User: I'm looking at the surface that a small helical binder covers on S-ribosylhomocysteine lyase (LuxS), from Eubacteriales.
Target sequence: MDVTSFGIDHNILLRGIYVSRKDTVENGVLTTFDIRMKEPNREMVMDTAVMHTIEHLMATFFRSHSLWAEKTIYVGPMGCRTGMYAIFKGDLESKDVADIFKECYNYMSHFSDELPAAKAEMCGNYLDHNLEITKIECKKFADEVLACLKEENMVYPRQTK
Starting 75-residue minibinder: MPLTFEEVLELMQRYREEYGDEHNEEFALVIAKSVLEGITKEEFEEAFEIFKENPDLTFAELFEIAKEIHERNSQ

The predicted pose of the binder on its target:
Amino acid sequence: MDVTSFGIDHNILLRGIYVSRKDTVENGVLTTFDIRMKEPNREMVMDTAVMHTIEHLMATFFRSHSLWAEKTIYVGPMGCRTGMYAIFKGDLESKDVADIFKECYNYMSHFSDELPAAKAEMCGNYLDHNLEITKIECKKFADEVLACLKEENMVYPRQTK
Amino acid sequence: MPLTFEEVLELMQRYREEYGDEHNEEFALVIAKSVLEGITKEEFEEAFEIFKENPDLTFAELFEIAKEIHERNSQ
């Protein structure tokens, strides 16, 4: 757990896109985003097959994106299975990435080709994917959250200072 | 050549296989800092081997070791 997550009231945390932390090194700034797809403690978490499918589709999307591939360092699942983390180069805010995540979740919710790693013998977890449920979850997040992001979906709820 | 997105994902997968999921965010952040500093895959892997052999090291120390290796190779 890092300093930026201190004081977050997880019982009222909504789905959304949050700046989790920023880190500065000699050659620039990193911004880490919390892509919260499930409300902690109030919704069922996604199973591991769904999380693994999102991980592979999101990585594929960002790896191949003409503008964002260069900025993208990492995308991966939260251990609690309520969302994803993403790390980008640059000093960014949620509004700066809202459009690219709308594009990403639309891509994932309409995906009809073979999963990037699901057929490859190089993926040790190829049986641990579930595309059909993944598309449902991604469409839900896109339609219910990303389509109308408000401040409460982008700024962590603090309990007290 | 600095770490690529594919190399980052490969390193994260290897970390998860050895250590599980509990510190993925901290490890990913070290790799991300290494990317910004221009550290190569080979340099990071050398630092990571030292980290694995010395269980008292922190993630901050892993990054410092990777930087030291990178600076040596840049001289």
What does that surface offer?

Reply: Mostly a greasy strand face with charges around it. Target residues Val25, Leu30, Ile73, Tyr74 and Ile87 supply the nonpolar area, while Glu55, Arg63, Asp23, Glu26 and Lys89 supply charge. The binder covers it mainly with helices 1 and 2, plus Phe63 from helix 4. Both the structures and the effects discussed here are computed, by predicting each complex and scoring its interface; none is measured.

User: Take a variant with two mutations, p.Val8Ala and p.Ala32Gln. Val8, on helix 1, packs on the target's Ile73 and Tyr74; Ala32, on helix 2, packs on Leu30, Ile73 and Ile87. What do they do to the strength of the complex?

Reply: They are predicted to weaken it greatly, so the parent stays as it was. The model no longer settles on a dependable placement for the binder. Probably a smaller side chain at 8 and a polar one at 32 both suit this greasy patch poorly, but the pair can't be separated.

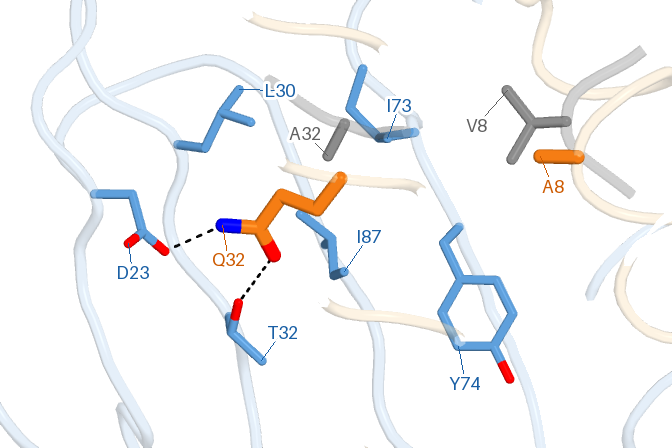
Close-up of p.Ala32Gln and p.Val8Ala near target residues Leu30, Ile73, Tyr74 and Ile87, with old side chains gray, new ones orange and the target's residues blue. Dashes in these pictures mark polar contacts in a single prediction; some don't hold up in repeat predictions, and the text doesn't count them.

User: Imagine a binder that differs from the parent only by p.Met12Ile and p.Lys33Leu. Met12 (helix 1) packs on the target's Tyr74, and Lys33 (helix 2) on Asp23, Val25 and Leu30. How would its affinity compare?

Reply: Much lower, by prediction, and the parent is kept. Ile12 still packs on Tyr74, but Leu33 loses Val25. Nearby, the binder's Phe5 loses Tyr74 and Glu37 loses some of its hold on the 26–27 loop. Leu33 has no positive charge to offer Asp23, which may contribute, though Ile12 could share the blame.

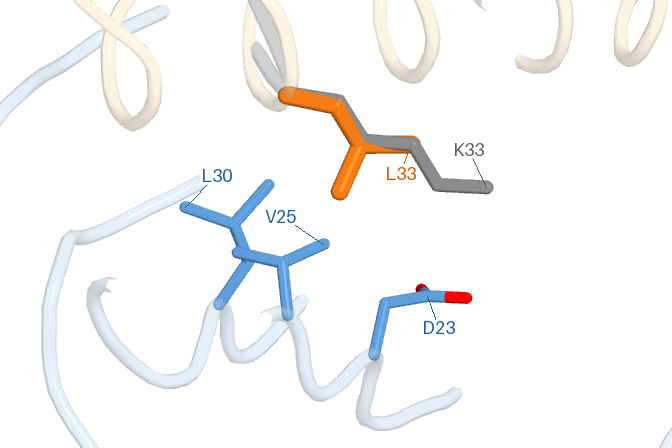
Close-up of p.Lys33Leu, with target residues Asp23, Val25 and Leu30.

User: Can I order p.Leu36Arg without worrying about losing binding? Leu36, on helix 2, packs on the target's Val25, Gly28, Val29, Leu30 and Lys89.

Reply: No, binding is expected to drop, and the parent remains. Arg36 hydrogen-bonds with Asn27 but gives up Gly28 and Val29, and the binder's Phe63 loses Val25. A likely cost is placing a positive charge close to the target's Lys89.

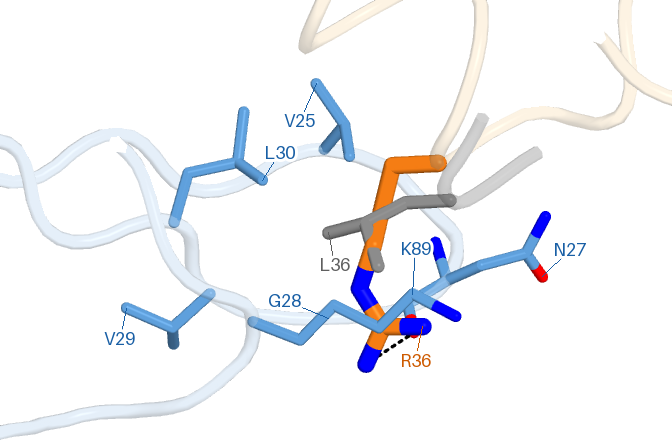
Close-up of p.Leu36Arg, with target residues Val25, Asn27, Gly28, Val29, Leu30 and Lys89.

User: What consequence does p.Leu9Gln have for binding? Leu9 sits on helix 1 and packs on the target's Tyr74.

Reply: Binding is predicted to become stronger, so p.Leu9Gln is carried forward into a new parent. Gln9 keeps its packing on Tyr74 and adds a hydrogen bond to the backbone of Val75. That polar contact, which leucine's side chain can't make, is the likely gain. The binder's Asp21 also comes to pack on Gly79.

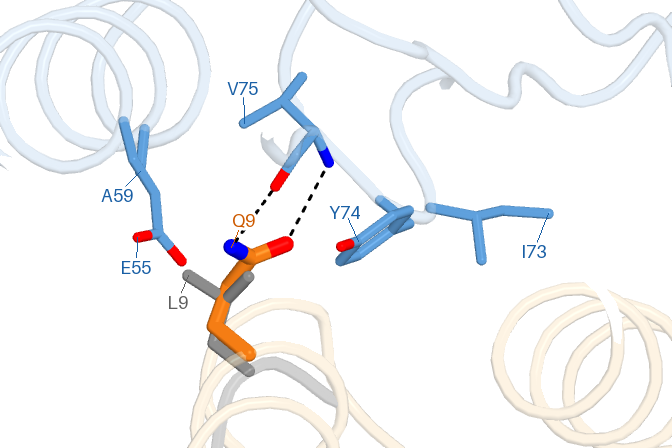
Close-up of p.Leu9Gln, with target residues Tyr74 and Val75 among those drawn.

User: On that parent, what do p.Arg16Glu and p.Lys33Arg together do to the strength of the complex? Arg16 (helix 1) forms a salt bridge with the target's Glu55 and a hydrogen bond to Tyr74; Lys33 packs on Asp23, Val25 and Leu30.

Reply: They weaken it severely in the prediction, and the parent is unchanged. Glu16 now faces Glu55 with a matching negative charge, a plausible main problem. Arg33 gains a salt bridge with Asp23 but loses Leu30 and sits near the target's Arg21. Gln9 also loses both its contacts. The two mutations' shares remain unknown.

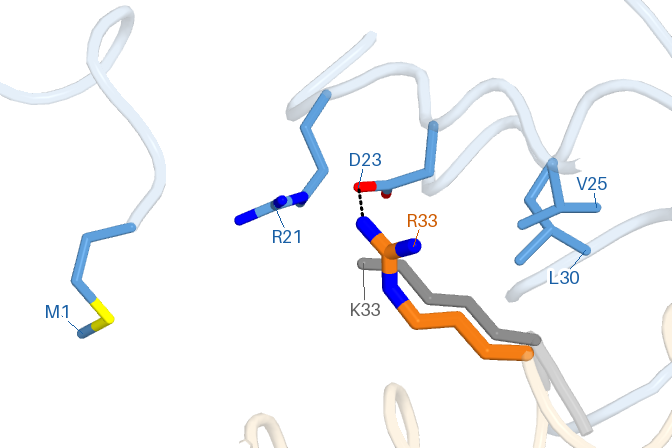
Close-up of p.Lys33Arg, with target residues Arg21, Asp23, Val25 and Leu30 among those drawn.

User: Now a variant differing from the parent only by p.Ala32Met, where Ala32 packs on the target's Leu30, Ile73 and Ile87. How would its affinity compare?

Reply: Far lower, according to the prediction, so the parent stands. The model again finds no placement it can trust. Methionine is nonpolar like alanine but much larger, so size is the likely difficulty.

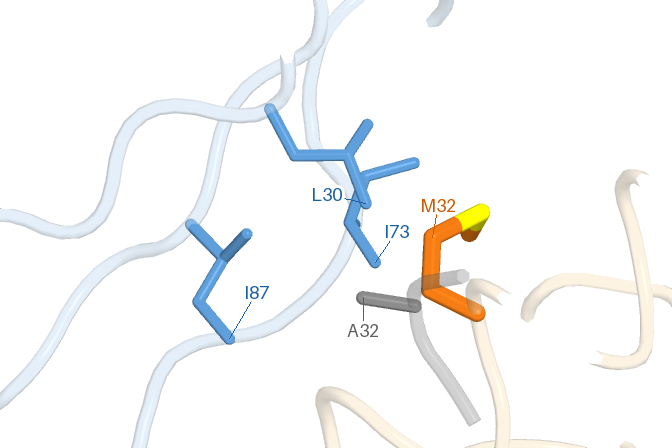
Close-up of p.Ala32Met, with target residues Leu30, Ile73 and Ile87.

User: Can I order p.Leu29Ile with p.Leu36Arg and keep binding? Leu29, on helix 2, packs on the target's Arg21 and Asp23; Leu36 has the same contacts as before.

Reply: Yes, binding is predicted to hold about steady, though without a gain the parent is kept. Ile29 keeps Arg21 but loses Asp23. Arg36 again bonds with Asn27 and sits near Lys89. On the earlier parent, p.Leu36Arg alone looked harmful; whether p.Leu29Ile or the new parent offsets that, the contacts don't show.

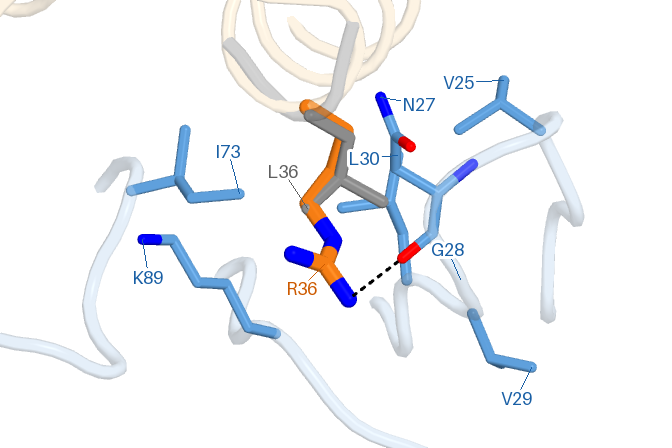
Close-up of p.Leu36Arg, here paired with p.Leu29Ile, with target residues Val25, Asn27, Gly28, Val29, Leu30, Ile73 and Lys89.

User: What consequence does p.Ala28Leu have? Ala28 is on helix 2 and packs on the target's Tyr74.

Reply: Essentially none is predicted, and the parent stays. The larger Leu28 keeps Tyr74 and reaches Ile87, while Phe5 gains Val75. Against that, Asp21 loses Gly79, Leu29 loses Arg21 and Ala32 loses Ile73. The gains and losses may roughly cancel.

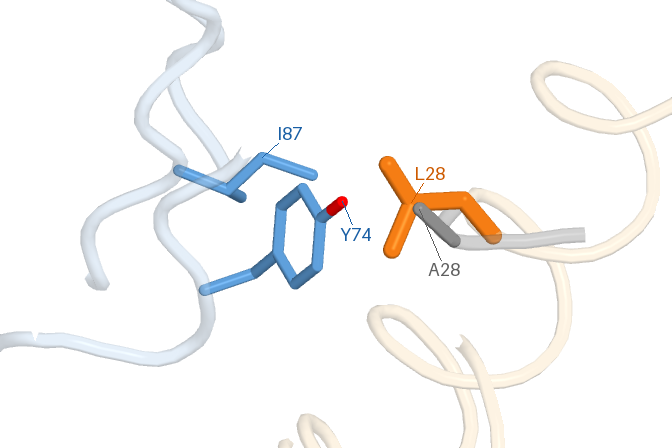
Close-up of p.Ala28Leu, with target residues Tyr74 and Ile87.

User: What do p.Glu6Tyr and p.Leu36Glu do to the strength of the complex? Glu6, on helix 1, packs on the target's Arg63 and forms a salt bridge with it. Leu36 is on the Val25 to Leu30 patch, beside Lys89.

Reply: They are predicted to weaken it a great deal, and the parent is retained. Tyr6 makes only slight contact with Arg63 and has no charge to pair with it. Glu36 does gain a salt bridge with Lys89 but loses Gly28 and Val29. Losing the charge pair at Arg63 probably hurts, but the two changes came together.

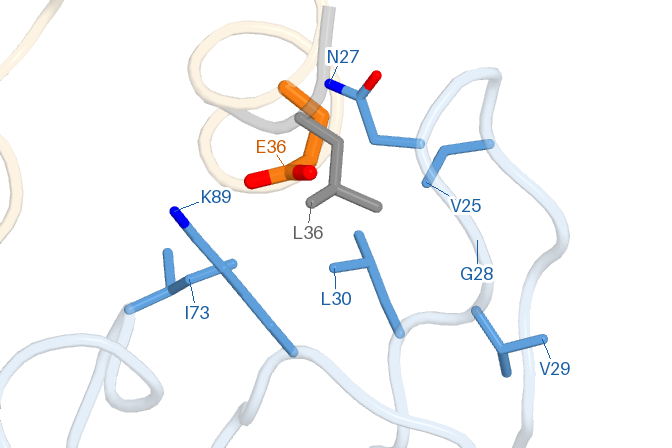
Close-up of p.Leu36Glu, with target residues Val25, Asn27, Gly28, Val29, Leu30, Ile73 and Lys89.

User: If only p.Glu25His separates a variant from the parent, how does its affinity compare? Glu25, on helix 2, packs on the target's Tyr85 and hydrogen-bonds to it.

Reply: Lower, the prediction says, so the parent is unchanged. His25 still packs on Tyr85 and adds Thr32, but the hydrogen bond is gone, which may explain the drop. Asp21 also loses Gly79.

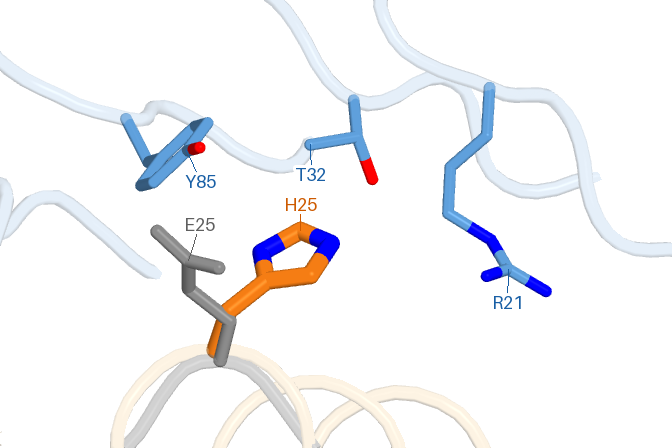
Close-up of p.Glu25His, with target residues Arg21, Thr32 and Tyr85.

User: Can I order p.Glu37Arg safely? Glu37, at the end of the helix 2 contact surface, packs on the target's Val25, Glu26 and Asn27. It hydrogen-bonds to Asn27 and to the backbone of both 26 and 27, though it sits close to Glu26's like charge.

Reply: Yes, binding should hold roughly steady by prediction, but the parent isn't replaced. Arg37 swaps that repulsion for a salt bridge with Glu26, while losing the hydrogen bonds and the contacts with Val25 and Asn27. A better charge match may offset the lost contacts.

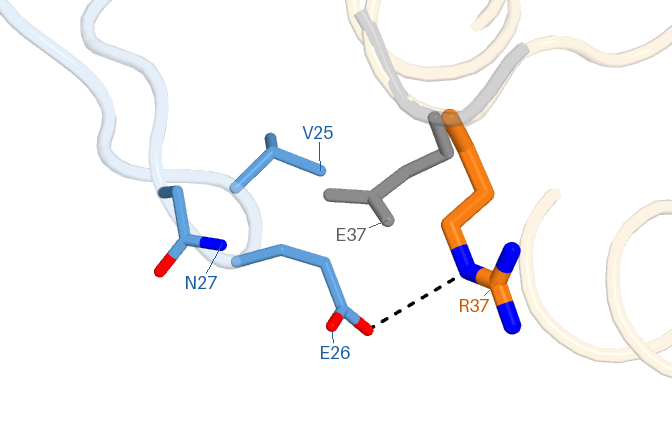
Close-up of p.Glu37Arg, with target residues Val25, Glu26 and Asn27.

User: What consequence do p.Arg16Ile and p.Lys33Leu have for binding? Arg16 pairs with the target's Glu55 and bonds to Tyr74; Lys33 lies against Asp23, Val25 and Leu30.

Reply: Binding is predicted to become weaker, and the parent remains. Ile16 only grazes Tyr74, and Leu33 keeps just Leu30. Neither replacement carries the positive charge that suits Glu55 or Asp23, a likely shared weakness, although their separate effects are unknown.

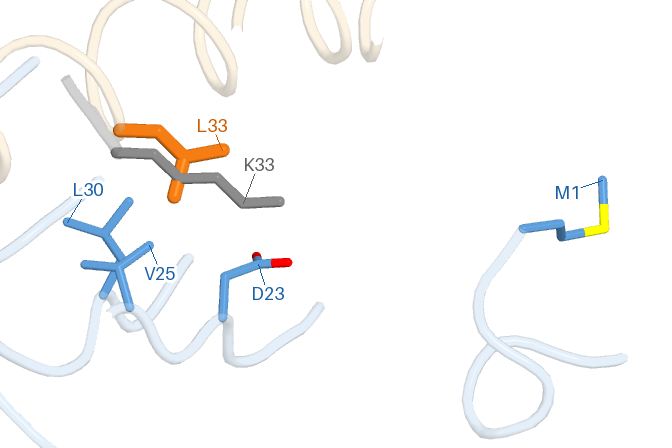
Close-up of p.Lys33Leu, here paired with p.Arg16Ile, with target residues Asp23, Val25 and Leu30 among those drawn.

User: What does p.Leu36Tyr do to the strength of the complex, given Leu36's packing on the target's Val25, Gly28, Val29, Leu30 and Lys89?

Reply: It weakens it, in the prediction, so Leu36 stays. Tyr36 hydrogen-bonds to the backbone of Asn27 and Gly28 but loses Val29, Leu30 and Lys89. Its larger, more polar side chain probably fits this patch less well.

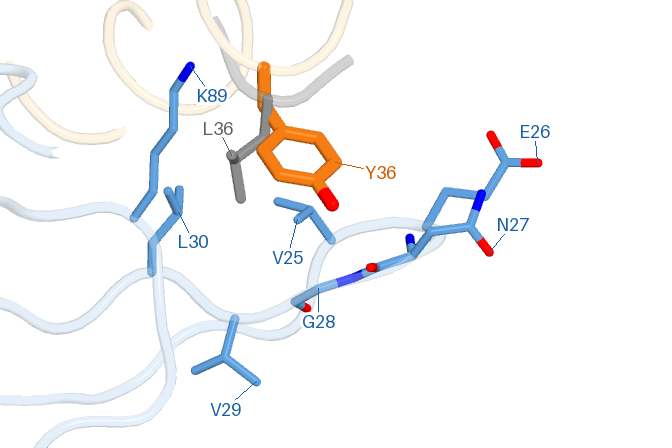
Close-up of p.Leu36Tyr, with target residues Val25, Asn27, Gly28, Val29, Leu30 and Lys89 among those drawn.

User: Imagine the parent with only p.Glu6Arg. Glu6 has that salt bridge with the target's Arg63. How would affinity compare?

Reply: Lower than the parent's, by prediction, and the parent is kept. Arg6 puts a positive charge beside Arg63's own. Attraction turning to repulsion is the likely reason, and here no second mutation clouds the reading.

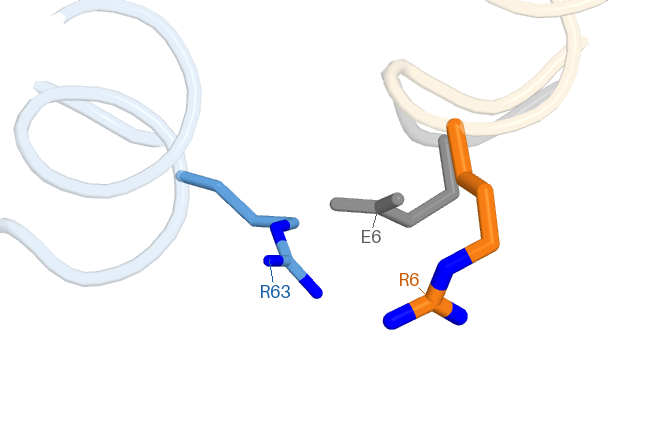
Close-up of p.Glu6Arg, with target residue Arg63.

User: Can I order p.Phe63Glu without losing binding? Phe63, on helix 4, packs on the target's Val25.

Reply: No, binding is expected to fall, so the parent stands. Glu63 makes no lasting contact with the target. Lys33 also loses Leu30, Leu36 loses Val29 and Glu37 loses Val25. A charged side chain is probably a poor substitute for an aromatic one against valine.

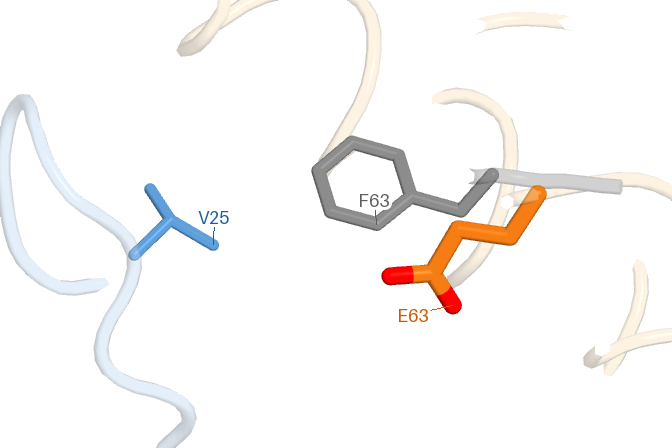
Close-up of p.Phe63Glu, with target residue Val25.

User: What consequence do p.Glu6Asp and p.Asn24Gln have together? Glu6 pairs with the target's Arg63, while Asn24, on helix 2, has no steady contact with the target.

Reply: Binding is predicted to become stronger, and both mutations join p.Leu9Gln in a new parent. Asp6 keeps the packing and salt bridge with Arg63, Gln24 gains a hydrogen bond to the backbone of Pro77, and Phe5 gains Val75. The new hydrogen bond may help, but the two mutations' contributions can't be told apart.

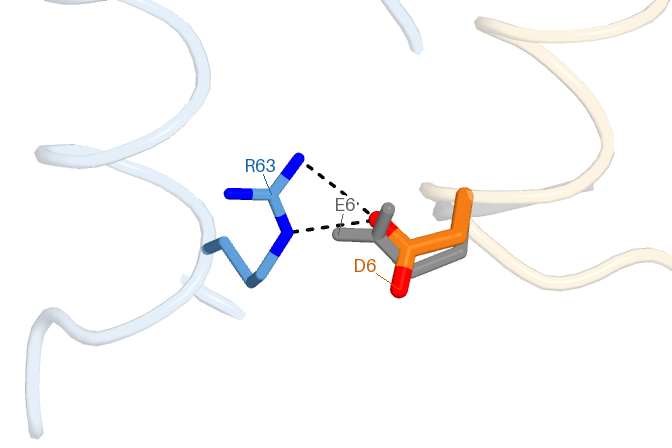
Close-up of p.Glu6Asp, with target residue Arg63.

User: On this parent, what do p.Asp21Pro and p.Leu36Phe do to the strength of the complex? Asp21, in a loop, packs on the target's Gly79; Leu36 still covers Val25, Gly28, Val29, Leu30 and Lys89.

Reply: They weaken it, the prediction suggests, and the parent is unchanged. Pro21 keeps Gly79. Phe36 gains Asn27 and Ile73 but loses Val29, while neighboring Lys33 loses Asp23, Val25 and Leu30. The bulkier Phe36 may crowd this region, but p.Asp21Pro can't be excluded as a cause.

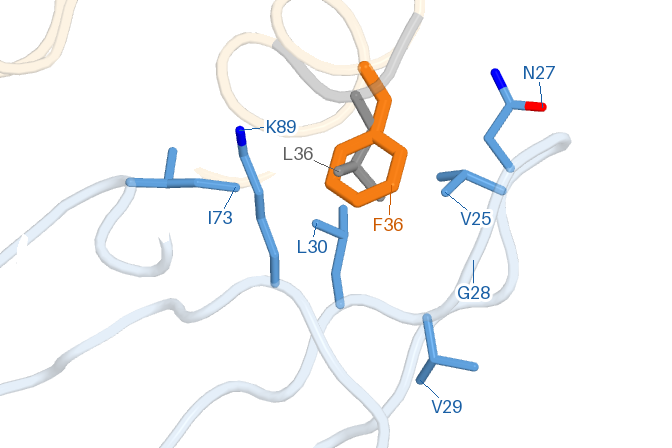
Close-up of p.Leu36Phe, with target residues Val25, Asn27, Gly28, Val29, Leu30, Ile73 and Lys89.

User: Suppose p.Ala32Met is made on this newer parent, with Ala32 still packing on the target's Leu30, Ile73 and Ile87. How would affinity compare?

Reply: Much lower again, by prediction, so Ala32 is kept. This time the complex is placed, and Met32 touches the same three residues. But Gln24 loses its hydrogen bond to Pro77, Ala28 loses Tyr74 and Lys33 loses Asp23. The extra bulk probably disturbs the surrounding fit.

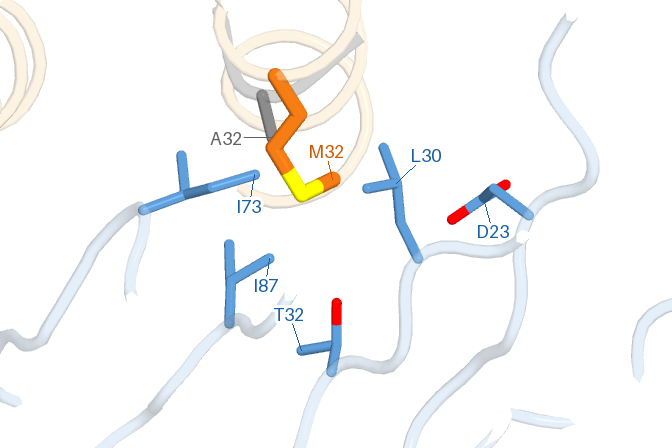
Close-up of p.Ala32Met on the newer parent, with target residues Leu30, Ile73 and Ile87 among those drawn.

User: Can I order p.Met12Tyr with p.Leu36Ile? Met12 packs on the target's Tyr74, and Leu36 on its usual patch.

Reply: No, binding is predicted to drop sharply, and the parent stays. Tyr12 packs on Tyr74 and hydrogen-bonds to it, and Ile36 gains Asn27 and Ile73 while losing Val29. Meanwhile Gln9 loses its packing on Tyr74, and Arg16 loses both its hydrogen bond there and its packing on Pro77. Bulky Tyr12 may disturb these neighbors, but the contacts don't settle which mutation matters more.

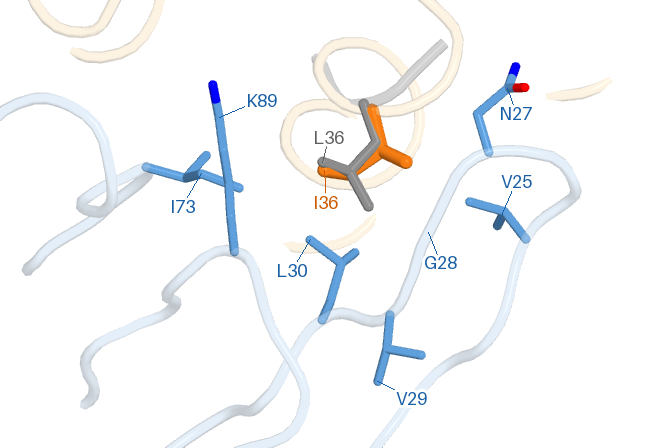
Close-up of p.Leu36Ile, with target residues Val25, Asn27, Gly28, Val29, Leu30, Ile73 and Lys89.

User: Which sequence stands as the best, then?

Reply: The parent carrying p.Leu9Gln, p.Glu6Asp and p.Asn24Gln, which is predicted to bind far better than the starting design.
Best design: MPLTFDEVQELMQRYREEYGDEHQEEFALVIAKSVLEGITKEEFEEAFEIFKENPDLTFAELFEIAKEIHERNSQ

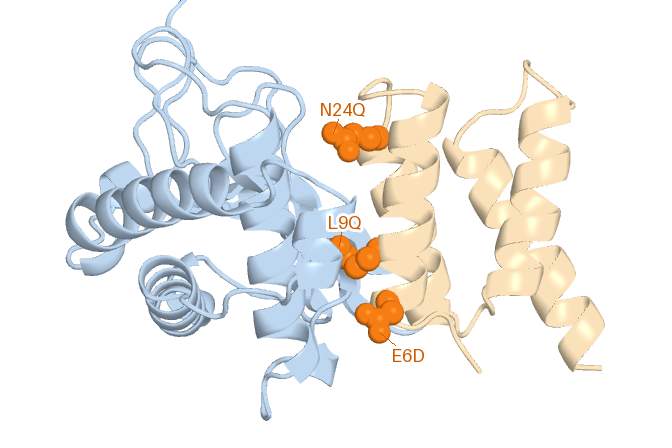
The whole final complex, with the target pale blue, the binder pale orange and the side chains that differ from the start shown as orange spheres.

User: So what does this target want from a binder?

Reply: The predictions favor a greasy core with well-matched polar contacts around it. At position 32, keep a small alanine against Leu30, Ile73 and Ile87: methionine alone looks very costly on two parents. At 36, leucine is the safest choice. Arginine or tyrosine alone looks worse, and no other replacement improved on it, even those that gained contacts. Phe63 should stay nonpolar against Val25.

Around that core, position 6 wants an acid facing Arg63, since arginine there is unfavorable by itself; whether aspartate beats glutamate is unresolved. Gln9 is the clearest single gain, combining packing on Tyr74 with a bond to Val75's backbone. Gln24 is promising but was never separated from Asp6. Glu25 suits Tyr85 better than histidine does.

More tentatively, keep Arg16 near Glu55, Lys33 near Asp23, and Val8 and Met12 on the Ile73–Tyr74 surface, since their replacements did poorly but only in pairs. Positions 28 and 37 look more forgiving: leucine and arginine, respectively, are predicted to be neutral. Above all, avoid like charges facing each other and extra bulk at position 32, and don't count a new contact as a gain if its neighbors lose theirs.